A binder to this site on the pyrimidine (deoxy)nucleoside triphosphate pyrophosphohydrolase of Saprospira faced a mixed chemical problem. Nonpolar side chains lay among charged groups and exposed strand backbone, and covering the former risked taking water from the latter without supplying new partners. The starting binder was a 123-residue nanobody, and numbering runs sequentially along each chain rather than by an antibody scheme. All structures and binding outcomes were computed, and none was measured.

Target sequence: MKIITVVAAIWQRADGRFFLAQRATGQSFAGQWEFPGGKLEAQETEPQALAREMEEEFGVQAQIGPFFMESLHPYKPQKTIRLRAYWIKSVQGVPQALEHAQLAWVLPQELLNYSLSQADIPIAKALLEQLD

Starting nanobody: QVQLVESGGGLVQAGGSLRLSCAASGAISRFALLTWFRQAPGKEREFVAAVQTSIDSTTYLPSVKGRFTISRDNAKNTVYLQMSSLKPEDTAVYYCGGLKRNPGNPDPFNDYWGQGTQVTVSS

Co-folded model of the target and the binder:
């Protein structure tokens, strides 16, 4: 089974809202919402990959915090997404939708109202359970 | 070296039920992911169901969701697939599988597969 490791950002604003981004038209899983991030490149650590993806996708400098959790989602014959989510400690700059269709700041109670990708759903559930 | 052995397959009428078992020679709690796949003759192996053991998250092939249930018994080192409302298109060899982390390298996983058990659903 081929494993595709993807890092994801758990970015919570001071008002408690979480950052979500909607995948652009013409990409795989177009229209689905996600905790944004991307695949590791050669020789990167997971925090390095996530910081790079935050700059590339949103034009921000993010300081990566601790690991939160991992979601393993088999979605095709012989393919599994390994989603590794990290807290964002701080961000410099204002996020711009450089690669995504839309950005949103979402209340924890509303996370599961978004059409999240399948690999992101366990992350959203865990975040909601922490706040209850 | 962990071995996986499936059992419980057989011939069943459409609308019927079967429970497949997958006995492991070692602890199934050491797997990060436990899976069921199936393969019809001349087709690629197809994902059916999975459970991520650390968070008890389950995933199903859309065509079996609501009809099939993956479960496990850690004390017996056994994974189950409860199948109900069976259809002729469910006819396949069913394989138990799993992913274990490679010690000392957290990114790569080692695949484990059983030998398979035949399920045949007649109309």
């Amino acid at each position: 089974m081929k494993i595709i490791t993807v890092v994801a950002a758990i970015w919570q604003r001071a008002d408690g809202r979480f950052f979500l981004a909607q995948r652009a038209t013409g990409q795989s899983f177009a229209g689905q919402w996600e905790f944004p991030g991307g695949k590791l490149e050669a020789q990167e650590t997971e925090p390095q990959a996530l910081a790079r993806e935050m700059e590339e996708e949103f034009g921000v400098q993010a300081q990566i915090g601790p690991f939160f959790m991992e979601s393993l989602h088999p979605y095709k014959p012989q393919k599994t997404i390994r989603l590794r989510a990290y807290w964002i400690k701080s961000v410099q700059g204002v996020p711009q939708a450089l690669e995504h269709a839309q950005l949103a700041w979402v209340l924890p109670q509303e996370l599961l109202n978004y059409s999240l990708s399948q690999a992101d759903i366990p992350i959203a559930k865990a975040l909601l359970e922490q706040l209850d | 070296q962990v071995q996986l052995v499936e059992s419980g397959g057989g011939l069943v009428q459409a609308g019927g039920s079967l429970r497949l078992s997958c006995a492991a020679s070692g602890a199934i709690s050491r797997f990060a992911l436990l899976t069921w796949f199936r393969q019809a003759p001349g087709k690629e192996r197809e994902f059916v169901a999975a459970v991520q053991t650390s968070i008890d998250s389950t995933t199903y092939l859309p065509s079996v969701k609501g009809r099939f249930t993956i479960s496990r018994d850690n004390a017996k080192n056994t994974v189950y697939l409860q199948m109900s409302s069976l259809k002729p298109e469910d006819t396949a060899v069913y394989y138990c599988g799993g992913l274990k982390r490679n010690p000392g390298n957290p990114d790569p996983f080692n695949d484990y597969w059983g030998q398979g058990t035949q399920v045949t659903v007649s109309s």

The first candidate, p.Gln52Glu, changed a CDR2 glutamine that hydrogen-bonded to the backbone of target Glu70 and Leu72 and lay against Ser71 and Leu72. Adding it was predicted to make binding far weaker than that of the starting design. No reliable pose emerged. Glutamate lacks the amide's hydrogen-bond donor, and its charge may also have been unwelcome near target Glu70.

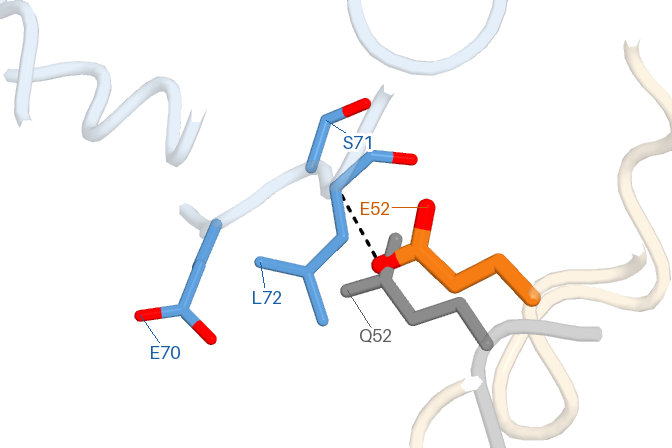
The p.Gln52Glu site, with the old side chain gray, the new one orange, and target Glu70, Ser71 and Leu72 blue. Only one of the repeated predictions is pictured each time, with dashes for its possible hydrogen bonds; only those that persist from model to model count as bonds in the text.

Candidate p.Gln52Asp/p.Ser54Glu altered the same glutamine and a CDR2 serine without stable target contacts. It was classified as strongly reducing predicted affinity. Its placement was uncertain, but losing the amide's backbone bonds was a plausible cause.

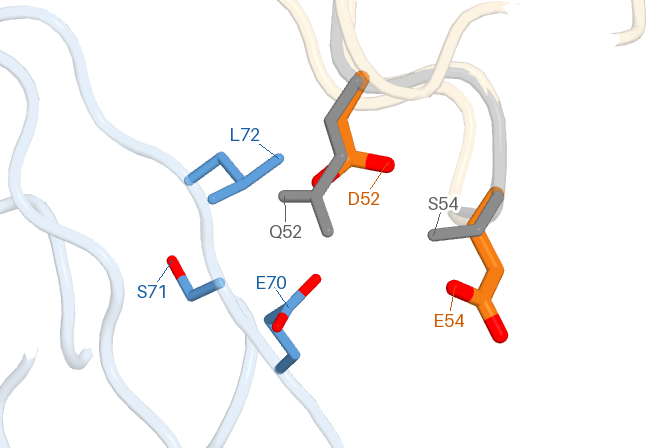
Candidate p.Gln52Asp/p.Ser54Glu overlaid on the earlier pose, with target Glu70, Ser71 and Leu72.

In p.Ile28Phe/p.Gln52Phe, aromatic rings replaced the backbone-binding glutamine and a CDR1 isoleucine that had no regular partner. Modelled with the target, this was seemingly a much weaker binder. No dependable complex formed, perhaps because a phenyl ring cannot reproduce an amide's hydrogen bonds.

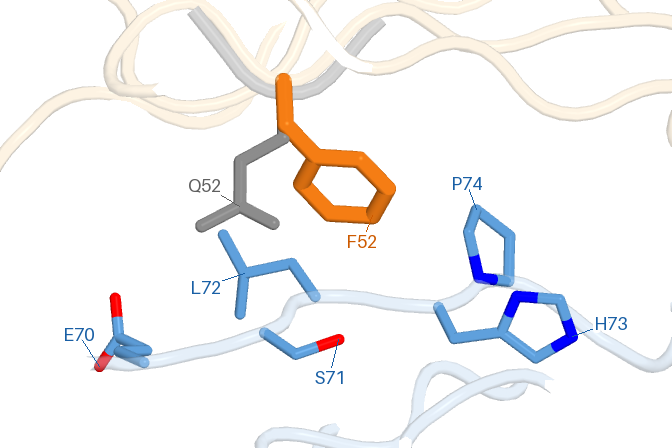
Substitution p.Gln52Phe overlaid on the earlier pose, with target Glu70 through Pro74.

Candidate p.Gln52Asp/p.Ser57Tyr changed the glutamine along with a CDR2 serine that grazed target Pro122. It was predicted to perform worse than the current lead. Its contacts could not be assigned, although the missing amide again offered an explanation.

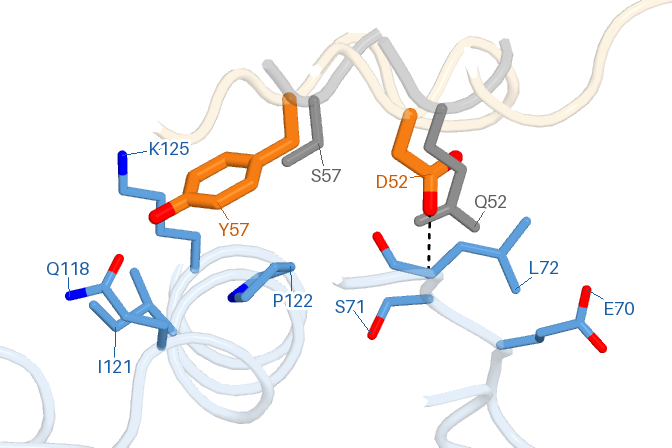
Candidate p.Gln52Asp/p.Ser57Tyr, with target residues including Glu70, Leu72, Pro122 and Lys125.

In CDR3, p.Arg101Ile/p.Phe109Met replaced an arginine, salt-bridged to target Glu70 but close to the like-charged Arg82, and a phenylalanine resting on target Ile3, Leu72 and Arg82. Predicted binding was reduced. The pose was unresolved, and loss of either the ion pair or the ring could have contributed.

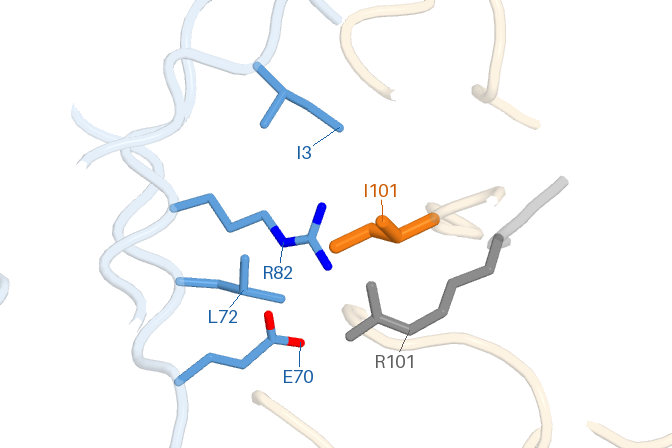
Substitution p.Arg101Ile, with target Ile3, Glu70, Leu72 and Arg82.

Candidate p.Ser54Glu/p.Lys100Leu changed a CDR2 and a CDR3 residue, neither in steady contact with the target. Adding the pair was expected to tighten binding, and it became the current lead. Binder Leu100 found no stable partner, while Glu54 lay near target Glu70, a nominally repulsive arrangement. These contacts did not explain the gain.

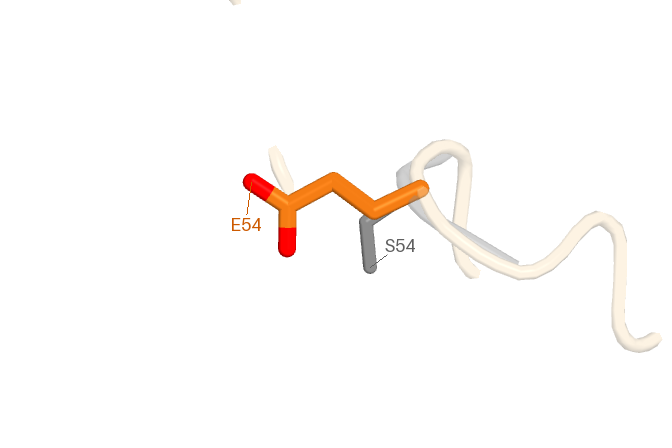
Substitution p.Ser54Glu, with no target residue near enough to draw.

On this background, p.Gln52Asp/p.Pro108Lys replaced the backbone-binding glutamine and a CDR3 proline touching target Arg82. The prediction classed it as strongly affinity-reducing. Binder Asp52 kept only the backbone bond to target Leu72, and Lys108 had no lasting contact. The shorter acid probably fitted the strand less well, though the two effects were not separated.

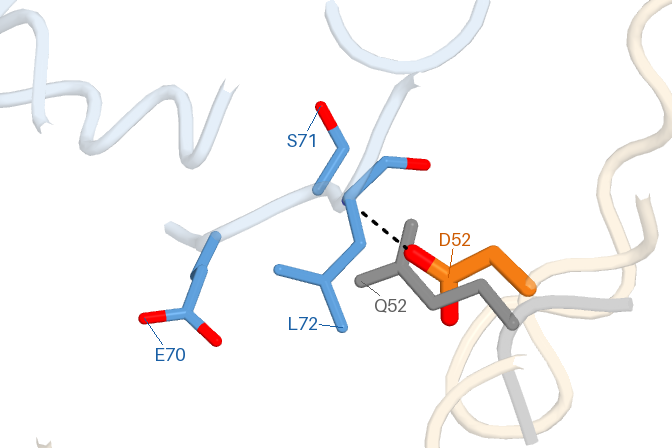
Substitution p.Gln52Asp, with target Glu70, Ser71 and Leu72.

Candidate p.Gln52Lys/p.Phe109Leu exchanged that glutamine and the ring covering target Ile3 and Leu72. In the modelled complex it appeared a far weaker binder, with no trustworthy pose. Acidic, aromatic and basic replacements had now all accompanied losses, suggesting that binder position 52 needed the neutral amide itself.

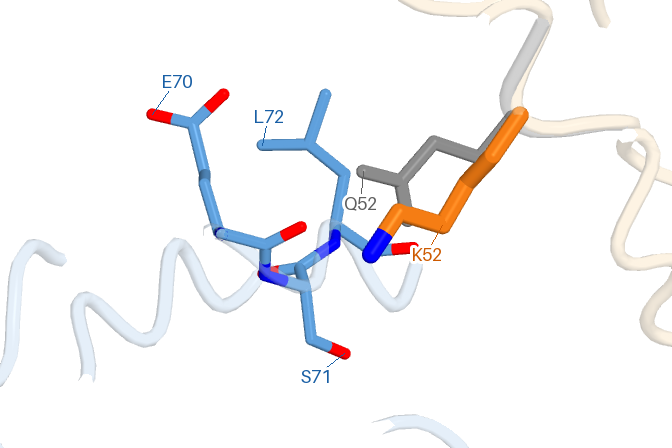
Substitution p.Gln52Lys overlaid on the earlier pose, with target Glu70, Ser71 and Leu72.

Substitution p.Ala50Val enlarged a CDR2 residue in contact with target Pro74. This form was computed to outperform the current lead and was carried forward. The valine still met Pro74, now joined by binder Thr35 and Phe37, the latter also reaching target Tyr75. Hydrogen bonds from binder Gln52 and Asp111 to the backbone of target Glu70 and Met1, respectively, were lost. Closer nonpolar packing around the proline apparently outweighed them.

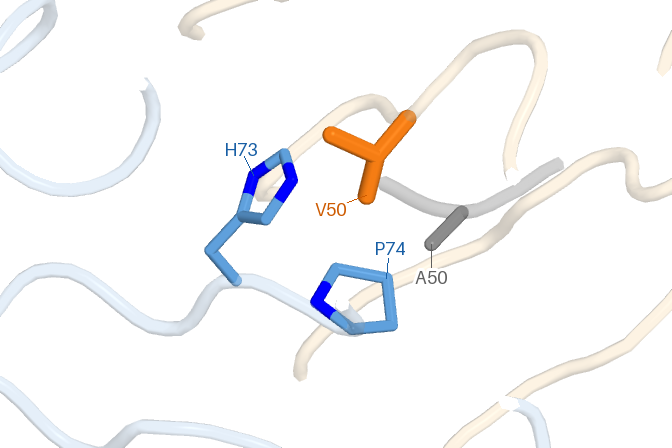
Substitution p.Ala50Val, with target His73 and Pro74.

Candidate p.Leu33Val/p.Phe109Thr shortened a CDR1 leucine lying on target Leu72 and Pro74 and replaced the ring over Ile3 and Leu72. Predicted binding fell sharply. Binder Val33 retained both partners, whereas Thr109 held neither, so uncovering the target's hydrophobic patch was a likely contributor.

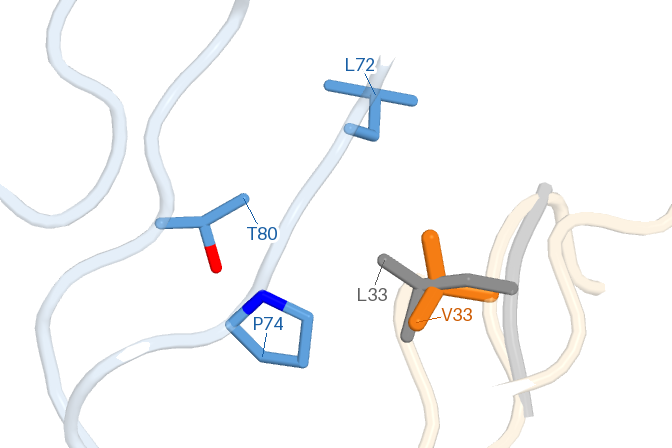
Substitution p.Leu33Val, with target Leu72, Pro74 and Thr80.

Substitution p.Ile55Trp changed the CDR2 residue resting against target Met69. Introducing it was expected to make binding much weaker. The tryptophan still touched Met69, and binder Glu54 no longer approached target Glu70. Neither observation explained the loss, although the bulky indole may have displaced the loop.

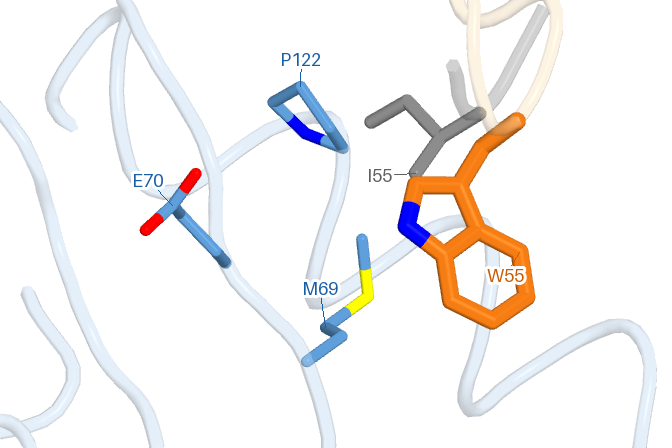
Substitution p.Ile55Trp, with target Met69, Glu70 and Pro122.

Candidate p.Val50Leu lengthened the side chain facing target Pro74. It ranked as a large reduction in predicted affinity and could not be placed reliably. Since valine surpassed both alanine and leucine, the space probably accommodated a small branched group and little more.

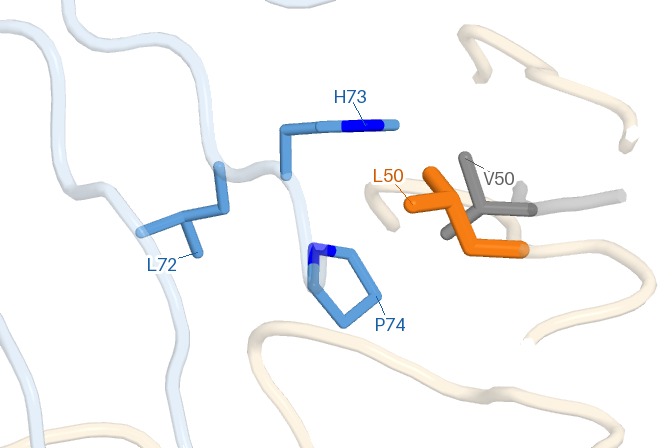
Substitution p.Val50Leu, with target Leu72, His73 and Pro74.

Candidate p.Arg30Ser/p.Pro108Lys altered CDR1 and CDR3 positions that had no persistent target contacts in the current lead. As modelled, it was seemingly a stronger binder, and both substitutions were kept. Neither new residue engaged the target steadily, leaving the gain unexplained. The presence of binder Lys108 did suggest that the earlier p.Gln52Asp/p.Pro108Lys loss owed more to the aspartate, albeit on a different background.

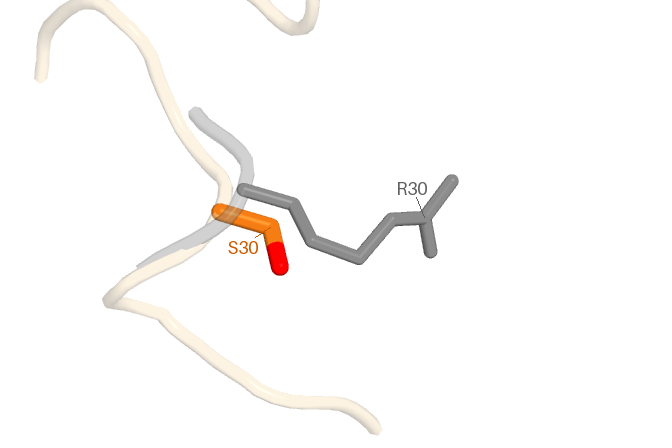
Substitution p.Arg30Ser, with no target residue within drawing range.

In p.Arg101Phe/p.Asp107Leu, hydrophobic residues replaced CDR3 charges that formed salt bridges with target Glu70 and Arg82, respectively. The candidate performed far worse than the current lead in prediction. No settled pose was found, plausibly because nonpolar side chains could not compensate the target's charges.

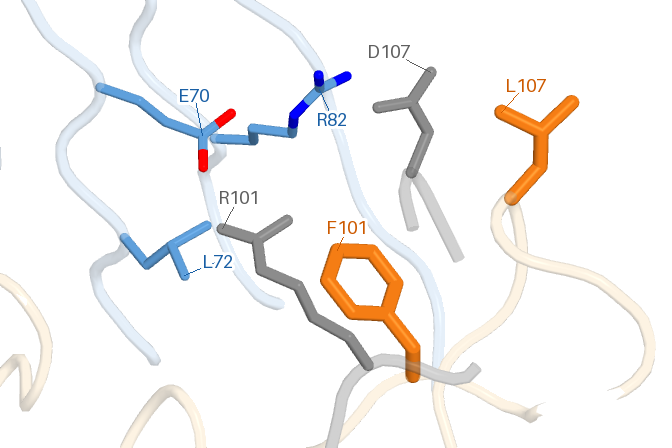
Candidate p.Arg101Phe/p.Asp107Leu overlaid on the earlier pose, with target Glu70, Leu72 and Arg82.

Candidate p.Leu33Ala/p.Ser57Asn changed the leucine on target Leu72 and Pro74 and the serine on Pro122. Computed binding was greatly reduced. Binder Asn57 stayed against target Pro122, but Ala33 made no consistent contact, suggesting that a methyl group was too short to reach.

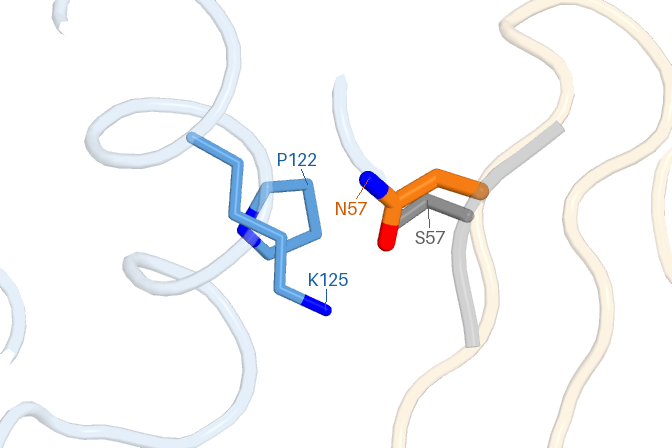
Substitution p.Ser57Asn, with target Pro122 and Lys125.

Substitution p.Thr35Ile replaced a CDR1 threonine bordering target Pro74. Adding it was predicted to weaken binding considerably. The isoleucine kept that contact, binder Phe47 reached target Gln118, and binder Asp111 regained its backbone bond to target Met1. However, binder Leu33 lost target Pro74, and binder Phe37 lost target Tyr75 and Lys76. The extra bulk may have pushed these neighbours off the strand.

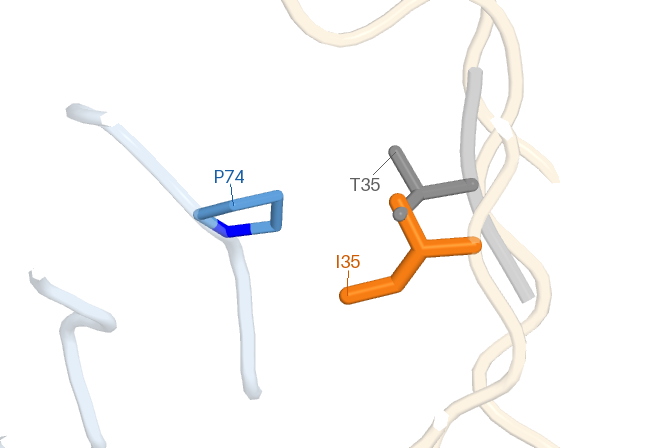
Substitution p.Thr35Ile, with target Pro74.

Candidate p.Leu99Gln changed a CDR3 leucine that lay against target Met1 and Thr80. Its computed classification was strongly affinity-reducing. The glutamine still touched Met1 and hydrogen-bonded to Thr80, but that bond probably did not repay the lost nonpolar packing and the cost of desolvating an amide.

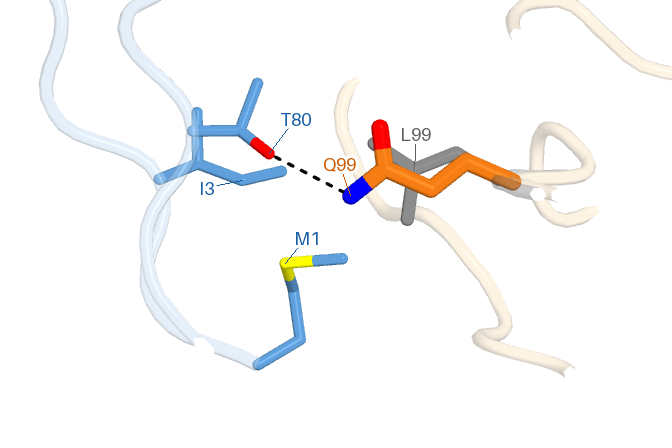
Substitution p.Leu99Gln, with target Met1, Ile3 and Thr80.

Candidate p.Ser57Thr/p.Asp107Asn altered the serine on target Pro122 and the aspartate paired with target Arg82. In the model it seemed about equal as a binder, and the current lead was retained. The threonine kept the proline contact, while the asparagine lay against Arg82 and hydrogen-bonded to it. A neutral polar partner could apparently stand in for the salt bridge.

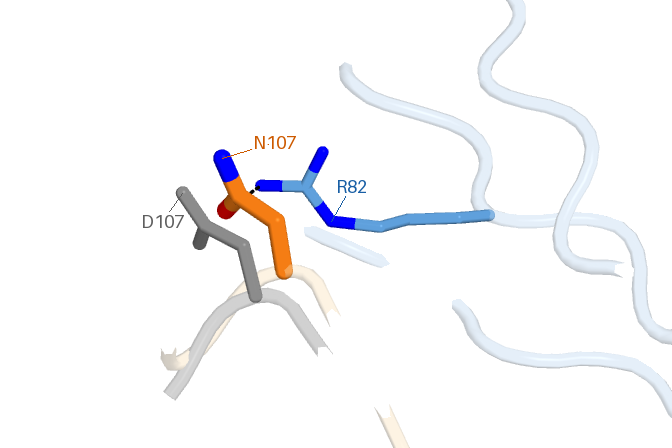
Substitution p.Asp107Asn, with target Arg82.

The best design overall carried p.Arg30Ser/p.Ala50Val/p.Ser54Glu/p.Lys100Leu/p.Pro108Lys. It was predicted to bind far better than the starting nanobody, with a confidently modelled interface.

Final nanobody: QVQLVESGGGLVQAGGSLRLSCAASGAISSFALLTWFRQAPGKEREFVAVVQTEIDSTTYLPSVKGRFTISRDNAKNTVYLQMSSLKPEDTAVYYCGGLLRNPGNPDKFNDYWGQGTQVTVSS

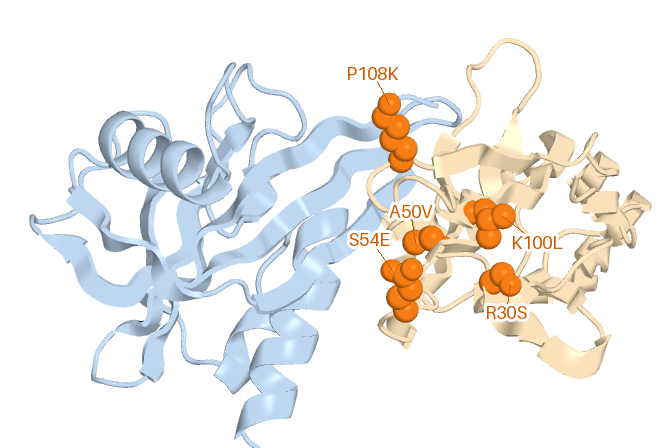
The whole final complex, with the target pale blue, the binder pale orange, and side chains differing from the start as orange spheres.

Taken together, the predictions favored a closely fitted, largely nonpolar surface around target Leu72 and Pro74, built from binder Leu33, Thr35, Phe37, Phe47, Val50 and Phe109. Binder Ile55 and Leu99 extended the aliphatic cover to target Met69 and Met1. The favored polar partners were the Gln52 amide on the target strand, a positive residue at 101 opposite target Glu70, and an acid or amide at 107 opposite target Arg82, although positions 33, 101, 107 and 109 were varied only in pairs. At the margins, binder Glu44 paired with target Lys76, and the backbone of binder Thr58 and Tyr60 bonded to target Lys125 and Gln118. Of the retained substitutions, only valine at 50 could be credited individually. The predictions argued against replacing Gln52, adding further bulk at 35, 50 or 55, cutting back 33 or 109, making 99 polar, or making 101 and 107 hydrophobic.